The target is AcpK, a polyketide biosynthesis acyl carrier protein from Bacillus subtilis: MDKQRIFEVLITNICEVLPELDGHRFEPEDQLVELGADSVDRAEIITMVLEDLSLKIPRIELSGVKNIGELAEVLYDKVQSA

The starting binder is a nanobody: QVQLVESGGGSVQAGGSLRLSCAASGSRVAALNFGWFRQAPGKEREGVAALFLVEDSTYYANSVKGRFTVSLDNAKNTVYLQMNSLKPEDTALYYCAAWPLRQNSLEALGRPDYWGQGTQVTVSA

In silico complex, binder last:
Amino acid sequence: MDKQRIFEVLITNICEVLPELDGHRFEPEDQLVELGADSVDRAEIITMVLEDLSLKIPRIELSGVKNIGELAEVLYDKVQSA
Amino acid sequence: QVQLVESGGGSVQAGGSLRLSCAASGSRVAALNFGWFRQAPGKEREGVAALFLVEDSTYYANSVKGRFTVSLDNAKNTVYLQMNSLKPEDTALYYCAAWPLRQNSLEALGRPDYWGQGTQVTVSA
């Protein structure tokens, strides 16, 4: 599973939680907070992504990422290690 | 929802080749695995080939190993089945199918969540 596919899985879950972003052109530099995700939204997005990818890791391991590009990179690294 | 549209079926002589395509569209398409099934007249539908994307693994039925290749174009969300060295017993209605990425075992091949309409492949002797 390549990095681009991981990014698309992330995007599809962002749009599930924040449907107003359907049609938004996502860039790696986008930040979930600036896209309108509150703390509940961000937790829900992460939970759904981890479920889709069959990753059984605590959400705290994804803390500290600055934008959705960095999040996708960490998710990719975790998928490779699983 | 998800739509799967097959194309590329047709008639070919034994020993020939065909390439089937399945264009996937809809919400959450990125979160799917893909595979191909077939059903010959009077027989049960059987799994032919599948991609398990998280595991980076592929499945092939024993009857098609070495002759068929499944692949995915991520940019187009299009799944292909390259069928070489075709035999009359490969004659069937071929279906594209999809299921969630988290269902990454052969058990998932028994019950895909989404199906295409099917494309006919006929191989004459």

Residues are numbered sequentially along each chain, without an antibody numbering scheme. The site covers the target's N-terminus (M1, D2), a helical stretch from Q4 to E16, residues E51 to S54, and V79. The binder's CDR1 lies along the helical stretch, CDR2 and CDR3 meet target M1, and framework residues N74 and N77 hydrogen bond to target R5.

All structures and binding effects here are computed and would need experimental confirmation. Each variant is built on the template, meaning the best design so far, and compared with it.

## Variant 1: A30->W/E55->K

In CDR1, A30 packs against target E8 and V9, and its backbone hydrogen bonds to target R5. E55 in CDR2 has no lasting contact. We'd expect this variant to bind much more strongly than the starting design, and it becomes the template.

W30 keeps the backbone bond and lies against target R5 and E8, whose long side chains plausibly suit a broad ring. Binder R28 trades a backbone bond to target T12 for a salt bridge with target E16, and binder L53 now rests on target R5. K55 only grazes target A82, though its charge may suit this acidic protein. This variant cannot separate the two contributions.

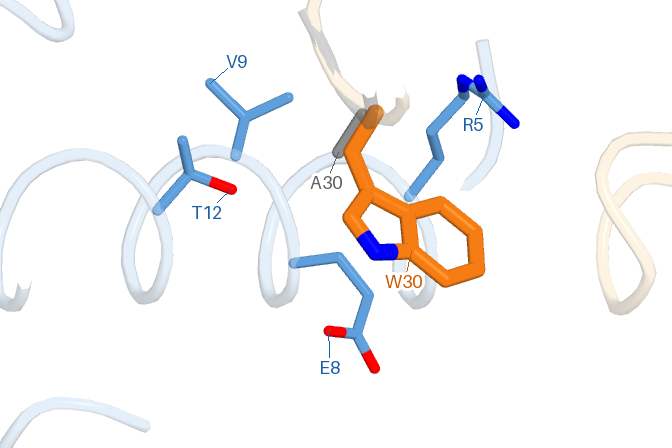
A30->W beside target R5, E8, V9 and T12, with the old side chain gray, the new one orange and target residues blue. Throughout, dashed lines are the polar contacts of just the one model drawn; the text goes by what most predictions agree on, which may be fewer bonds.

## Variant 2: F34->W/R102->F

F34 in CDR1 brushes target R5, while R102 in CDR3 lightly touches target E51, D52 and S54. The predicted binding outlook is strongly negative.

No reliable bound structure emerges. Phenylalanine removes a positive charge beside acidic residues, and tryptophan may crowd position 34. Either could be responsible.

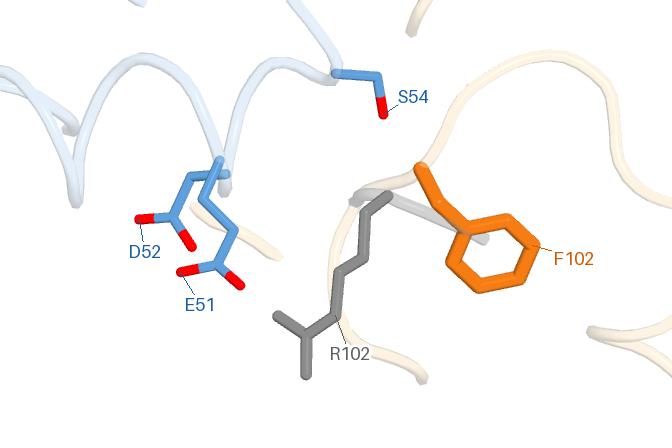
R102->F overlaid on the template's pose, near target E51, D52 and S54.

## Variant 3: R102->K

This mutation keeps the charge of R102 at the edge of target E51, D52 and S54. It is predicted to weaken affinity.

K102 makes backbone hydrogen bonds with target D52 and S54, so the contacts do not explain the loss. Arginine's reach and flat guanidinium group may matter beyond its charge.

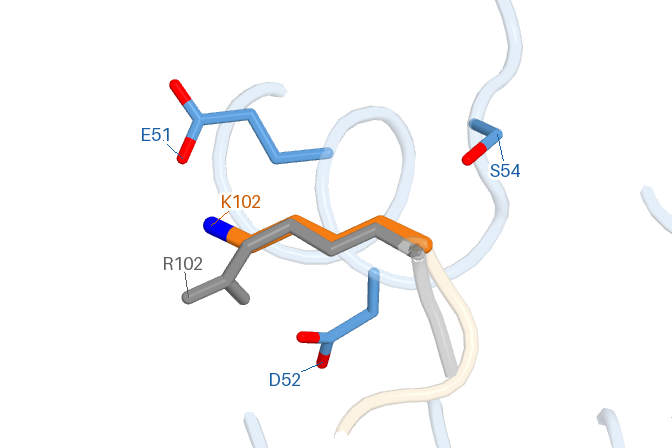
R102->K with target E51, D52 and S54.

## Variant 4: F34->Y/V54->T

F34 skims target R5, and V54 in CDR2 skims target M1, L53 and V79. In the model, the binder bearing these mutations performs like the template, which stays in place.

Both new residues keep the same faint contacts. Each introduces a hydroxyl with little change in shape, which these loosely engaged positions seem to tolerate.

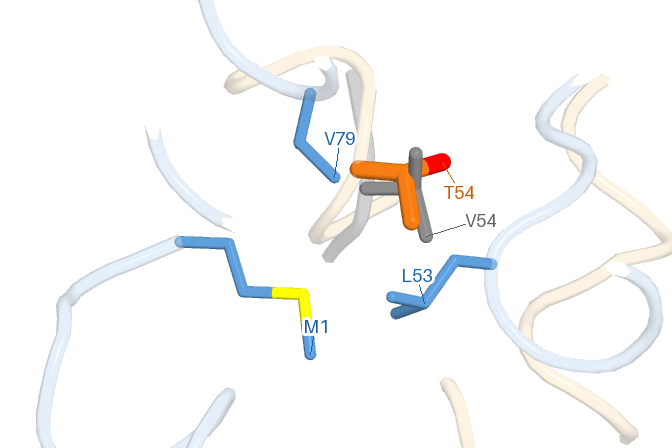
V54->T with target M1, L53 and V79.

## Variant 5: L32->G/L101->F

L32 in CDR1 has marginal contact with target R5, and L101 in CDR3 packs against target M1. Against the target, this variant is predicted to perform far worse than the template.

Its placement is uncertain. Glycine may loosen CDR1, or a rigid ring may fit poorly against target M1.

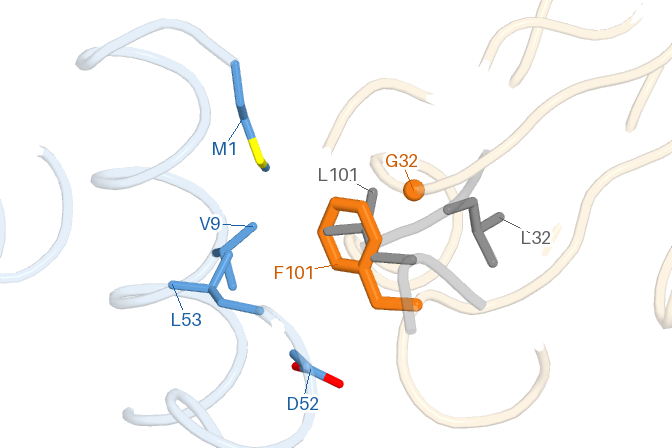
L32->G/L101->F overlaid on the template's pose, near target M1, V9, D52 and L53.

## Variant 6: R28->D/L53->F

R28 rests on target T12 and E16, hydrogen bonds to N13, and forms salt bridges with E16 and D52. Binder L53, in CDR2, lies against target R5. We'd expect far weaker binding than the template's.

The model cannot settle on a complex. Aspartate would face the carboxylates that arginine paired with, making repulsion a likely cause, although F53 may contribute.

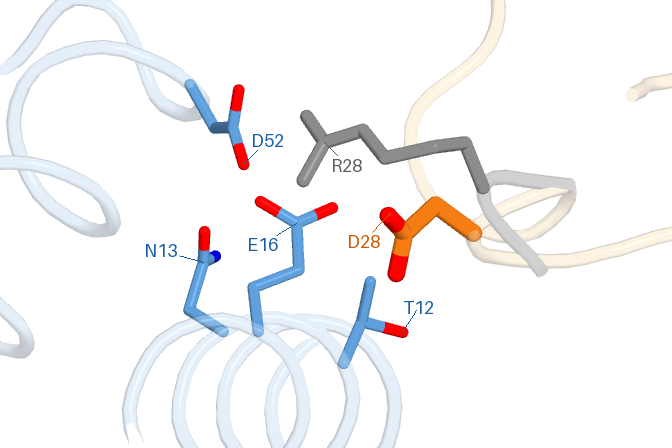
R28->D overlaid on the template's pose, near target T12, N13, E16 and D52.

## Variant 7: V29->A/L53->K

Both binder residues meet target R5, V29 through a backbone hydrogen bond and L53 through packing. The computed outlook is strongly negative.

There is no dependable pose to inspect. Lysine would put a positive charge beside target R5. Alanine could keep the backbone bond but might support CDR1 less well.

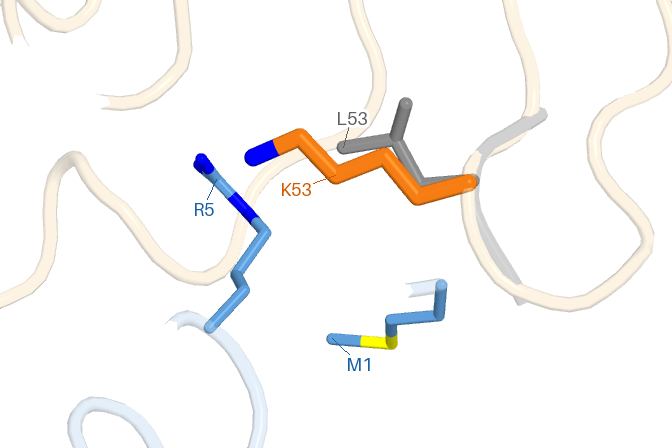
L53->K overlaid on the template's pose, near target M1 and R5.

## Variant 8: L32->P/L101->Y

Here L32, just touching target R5, becomes proline, and L101, against target M1, becomes tyrosine. The pair is predicted to weaken affinity greatly.

The binding mode is unresolved. Proline may distort CDR1, or tyrosine may be too bulky. As in variant 5, the leucines change together, so we cannot tell which matters.

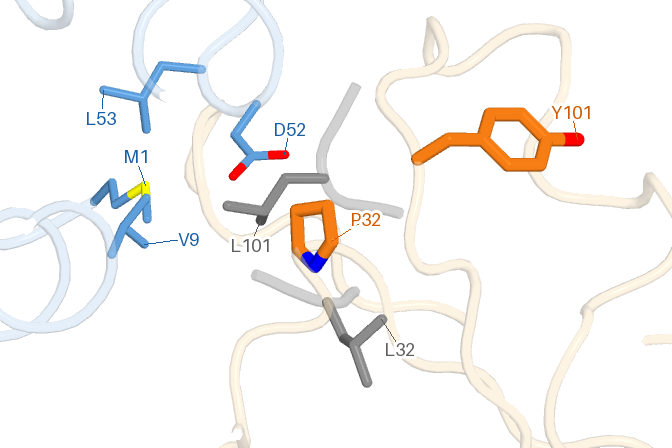
L32->P/L101->Y overlaid on the template's pose, near target M1, V9, D52 and L53.

## Variant 9: G110->R

G110 in CDR3 makes no persistent contact with the target. The binder bearing arginine here is predicted to outperform the template, and replaces it.

R110 makes no persistent contact either, so contacts do not explain the gain. Long-range attraction to the acidic target or a less flexible CDR3 are possibilities.

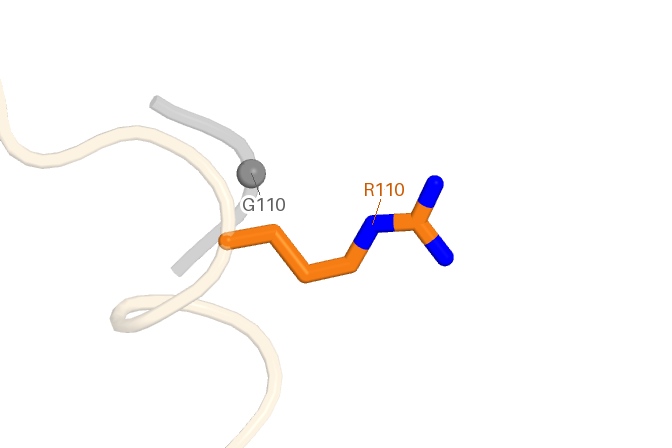
G110->R, with no target residue close enough to draw.

## Variant 10: R102->N

In the current template, R102 forms a salt bridge with target D52 and a backbone hydrogen bond with target S54. The modelled variant performs far worse against the target.

No convincing complex forms in the model. Asparagine is short and neutral and cannot make that salt bridge. Together with the lysine result, this suggests that both charge and shape count.

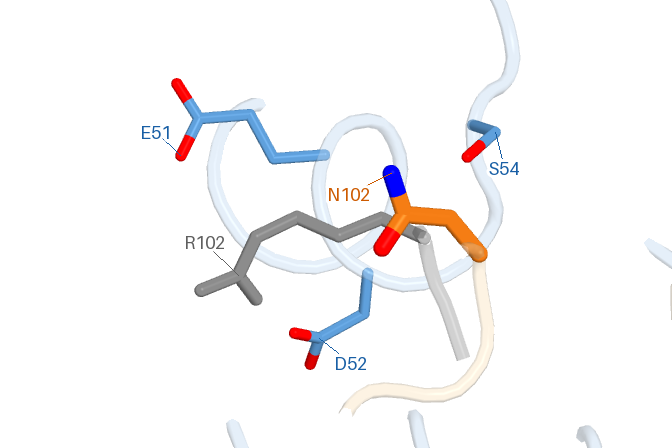
R102->N overlaid on the template's pose, near target E51, D52 and S54.

## Variant 11: R28->Y

R28 links target T12, N13, E16 and D52. With tyrosine there, we'd expect much weaker binding than the template's.

The pose becomes unreliable, this time from changing R28 alone. Tyrosine can pack and hydrogen bond, but lacks the charge that probably holds CDR1 between target E16 and D52.

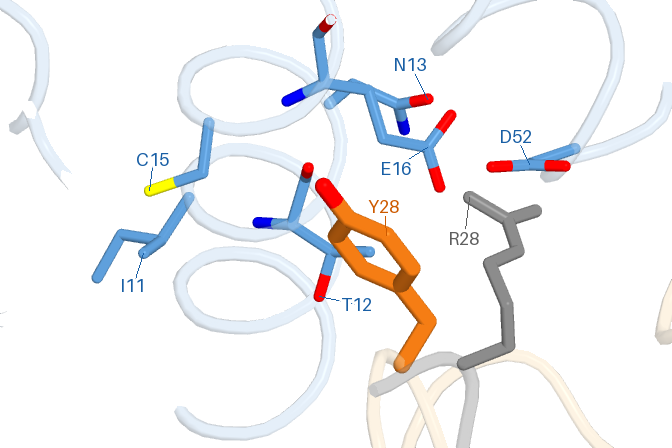
R28->Y overlaid on the template's pose, near target T12, N13, E16 and D52.

## Variant 12: S27->T/R28->H

S27 in CDR1 grazes target T12, next to R28 and its salt bridges. The predicted outlook is strongly negative.

The model finds no trustworthy placement. Histidine is shorter than arginine and mostly neutral, so lost salt bridges would fit the other results at position 28. The effect of T27 is unknown.

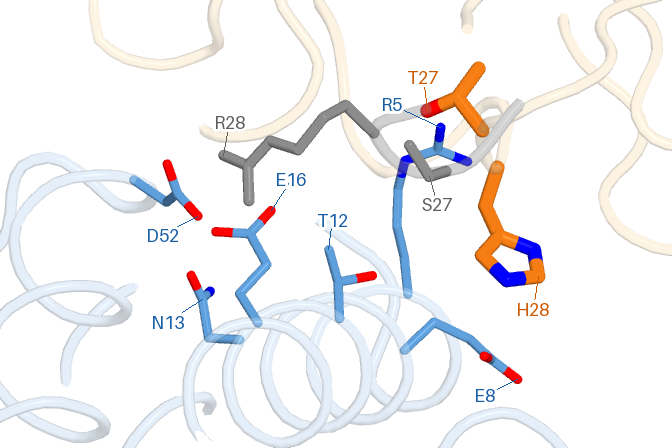
S27->T/R28->H overlaid on the template's pose, near target T12, N13, E16 and D52.

## Variant 13: V54->I/S105->T

V54 sits loosely by target M1, L53 and V79, while S105 in CDR3 has no stable contact. The pair improves predicted affinity, and both mutations enter the template.

I54 now packs against target L53, T105 still has no stable contact, and binder R102 loses its backbone bond to target S54. Isoleucine's extra carbon may close a hydrophobic gap that valine and threonine leave open, but neither mutation is tested alone.

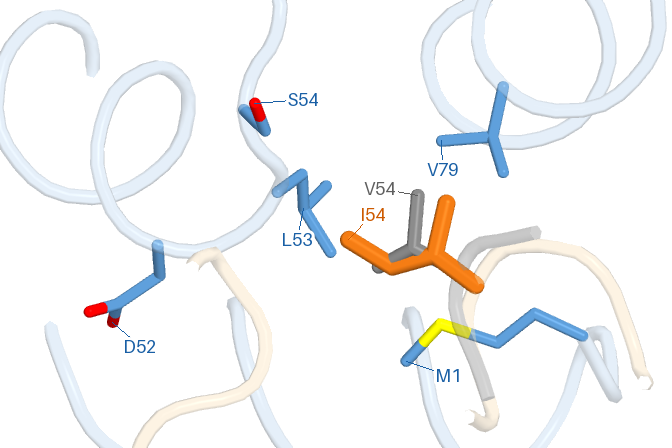
V54->I with target M1, D52, L53, S54 and V79.

## Variant 14: W30->A

W30 lies on target R5 and E8, and this mutation restores the starting alanine. The resulting binder is predicted to underperform the template.

A30 keeps the backbone bond to target R5, but its packing shifts to target E8 and V9. Binder L53 regains a backbone bond with target M1, while binder R28 loses its salt bridge to target E16 and binder N74 its packing on target D2. Tryptophan thus contributes in its own right, perhaps partly by positioning its neighbors.

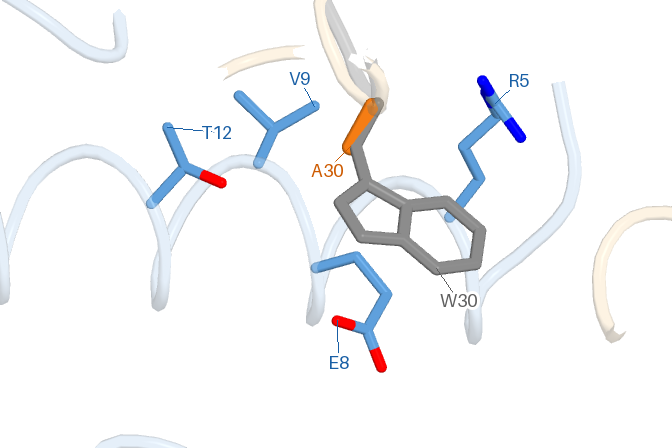
W30->A with target R5, E8, V9 and T12.

## Variant 15: K55->I/R102->Y

K55 has no regular target partner, whereas R102 holds target D52 by a salt bridge and a backbone hydrogen bond. The computed performance against the target is far worse than the template's.

The complex is poorly defined. Both mutations remove positive charge. Earlier results make the loss of R102 the likelier cause, without clearing I55.

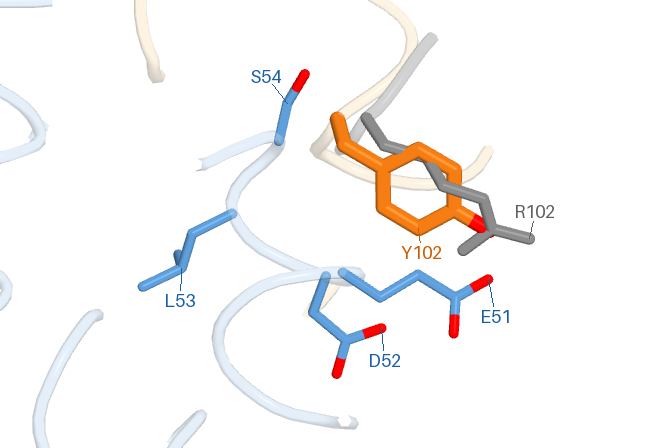
R102->Y overlaid on the template's pose, near target E51, D52, L53 and S54.

## Variant 16: W30->H

A smaller ring replaces W30 against target R5 and E8. We'd expect binding to be weaker than the template's.

H30 keeps the same contacts and binder L53 regains its backbone bond to target M1, but binder N74 no longer packs on target D2 and R5. With alanine also falling short, tryptophan's broad surface seems to be what helps.

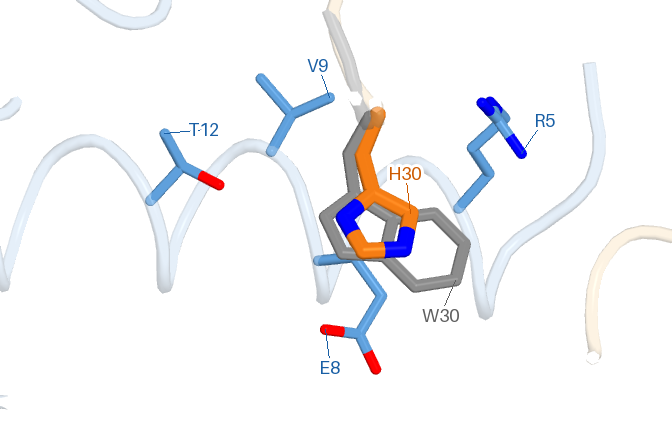
W30->H with target R5, E8, V9 and T12.

## What the target wants

The best design is variant 13, carrying A30->W/V54->I/E55->K/S105->T/G110->R: QVQLVESGGGSVQAGGSLRLSCAASGSRVWALNFGWFRQAPGKEREGVAALFLIKDSTYYANSVKGRFTVSLDNAKNTVYLQMNSLKPEDTALYYCAAWPLRQNTLEALRRPDYWGQGTQVTVSA

Its interface is modelled with confidence, and its predicted binding is far stronger than the starting design's.

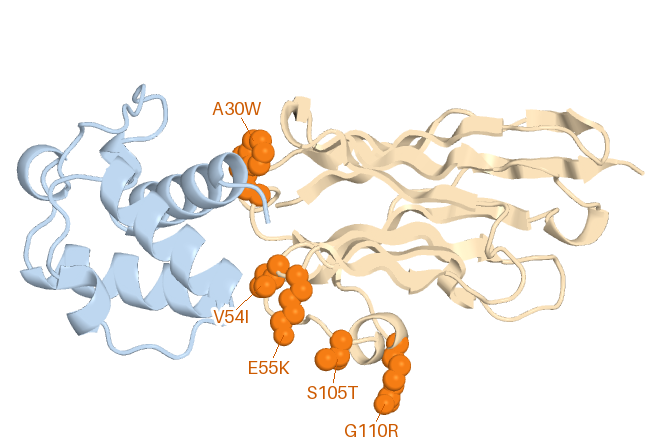
The final complex, with the target pale blue, the binder pale orange and side chains that differ from the start as orange spheres.

The predictions favor arginine at binder position 28, bridging target E16 and D52, and at 102, pairing with target D52. They also favor tryptophan at 30, over target R5 and E8. Target R5 is further held by the backbone of binder V29 and W30 and by binder L53, N74 and N77, while binder D56 hydrogen bonds to the backbone of target M1.

Aliphatic side chains appear to suit the hydrophobic contacts, with binder I54 on target L53 and binder L101 on target M1, though that evidence comes from paired mutations. Arginine at 110 helps the prediction without a steady contact.

The predictions argue against replacing R28 or R102, even with lysine at 102, and against shrinking W30. More tentatively, they disfavor glycine or proline at 32, aromatic rings at 53 or 101, and a positive charge at 53 beside target R5.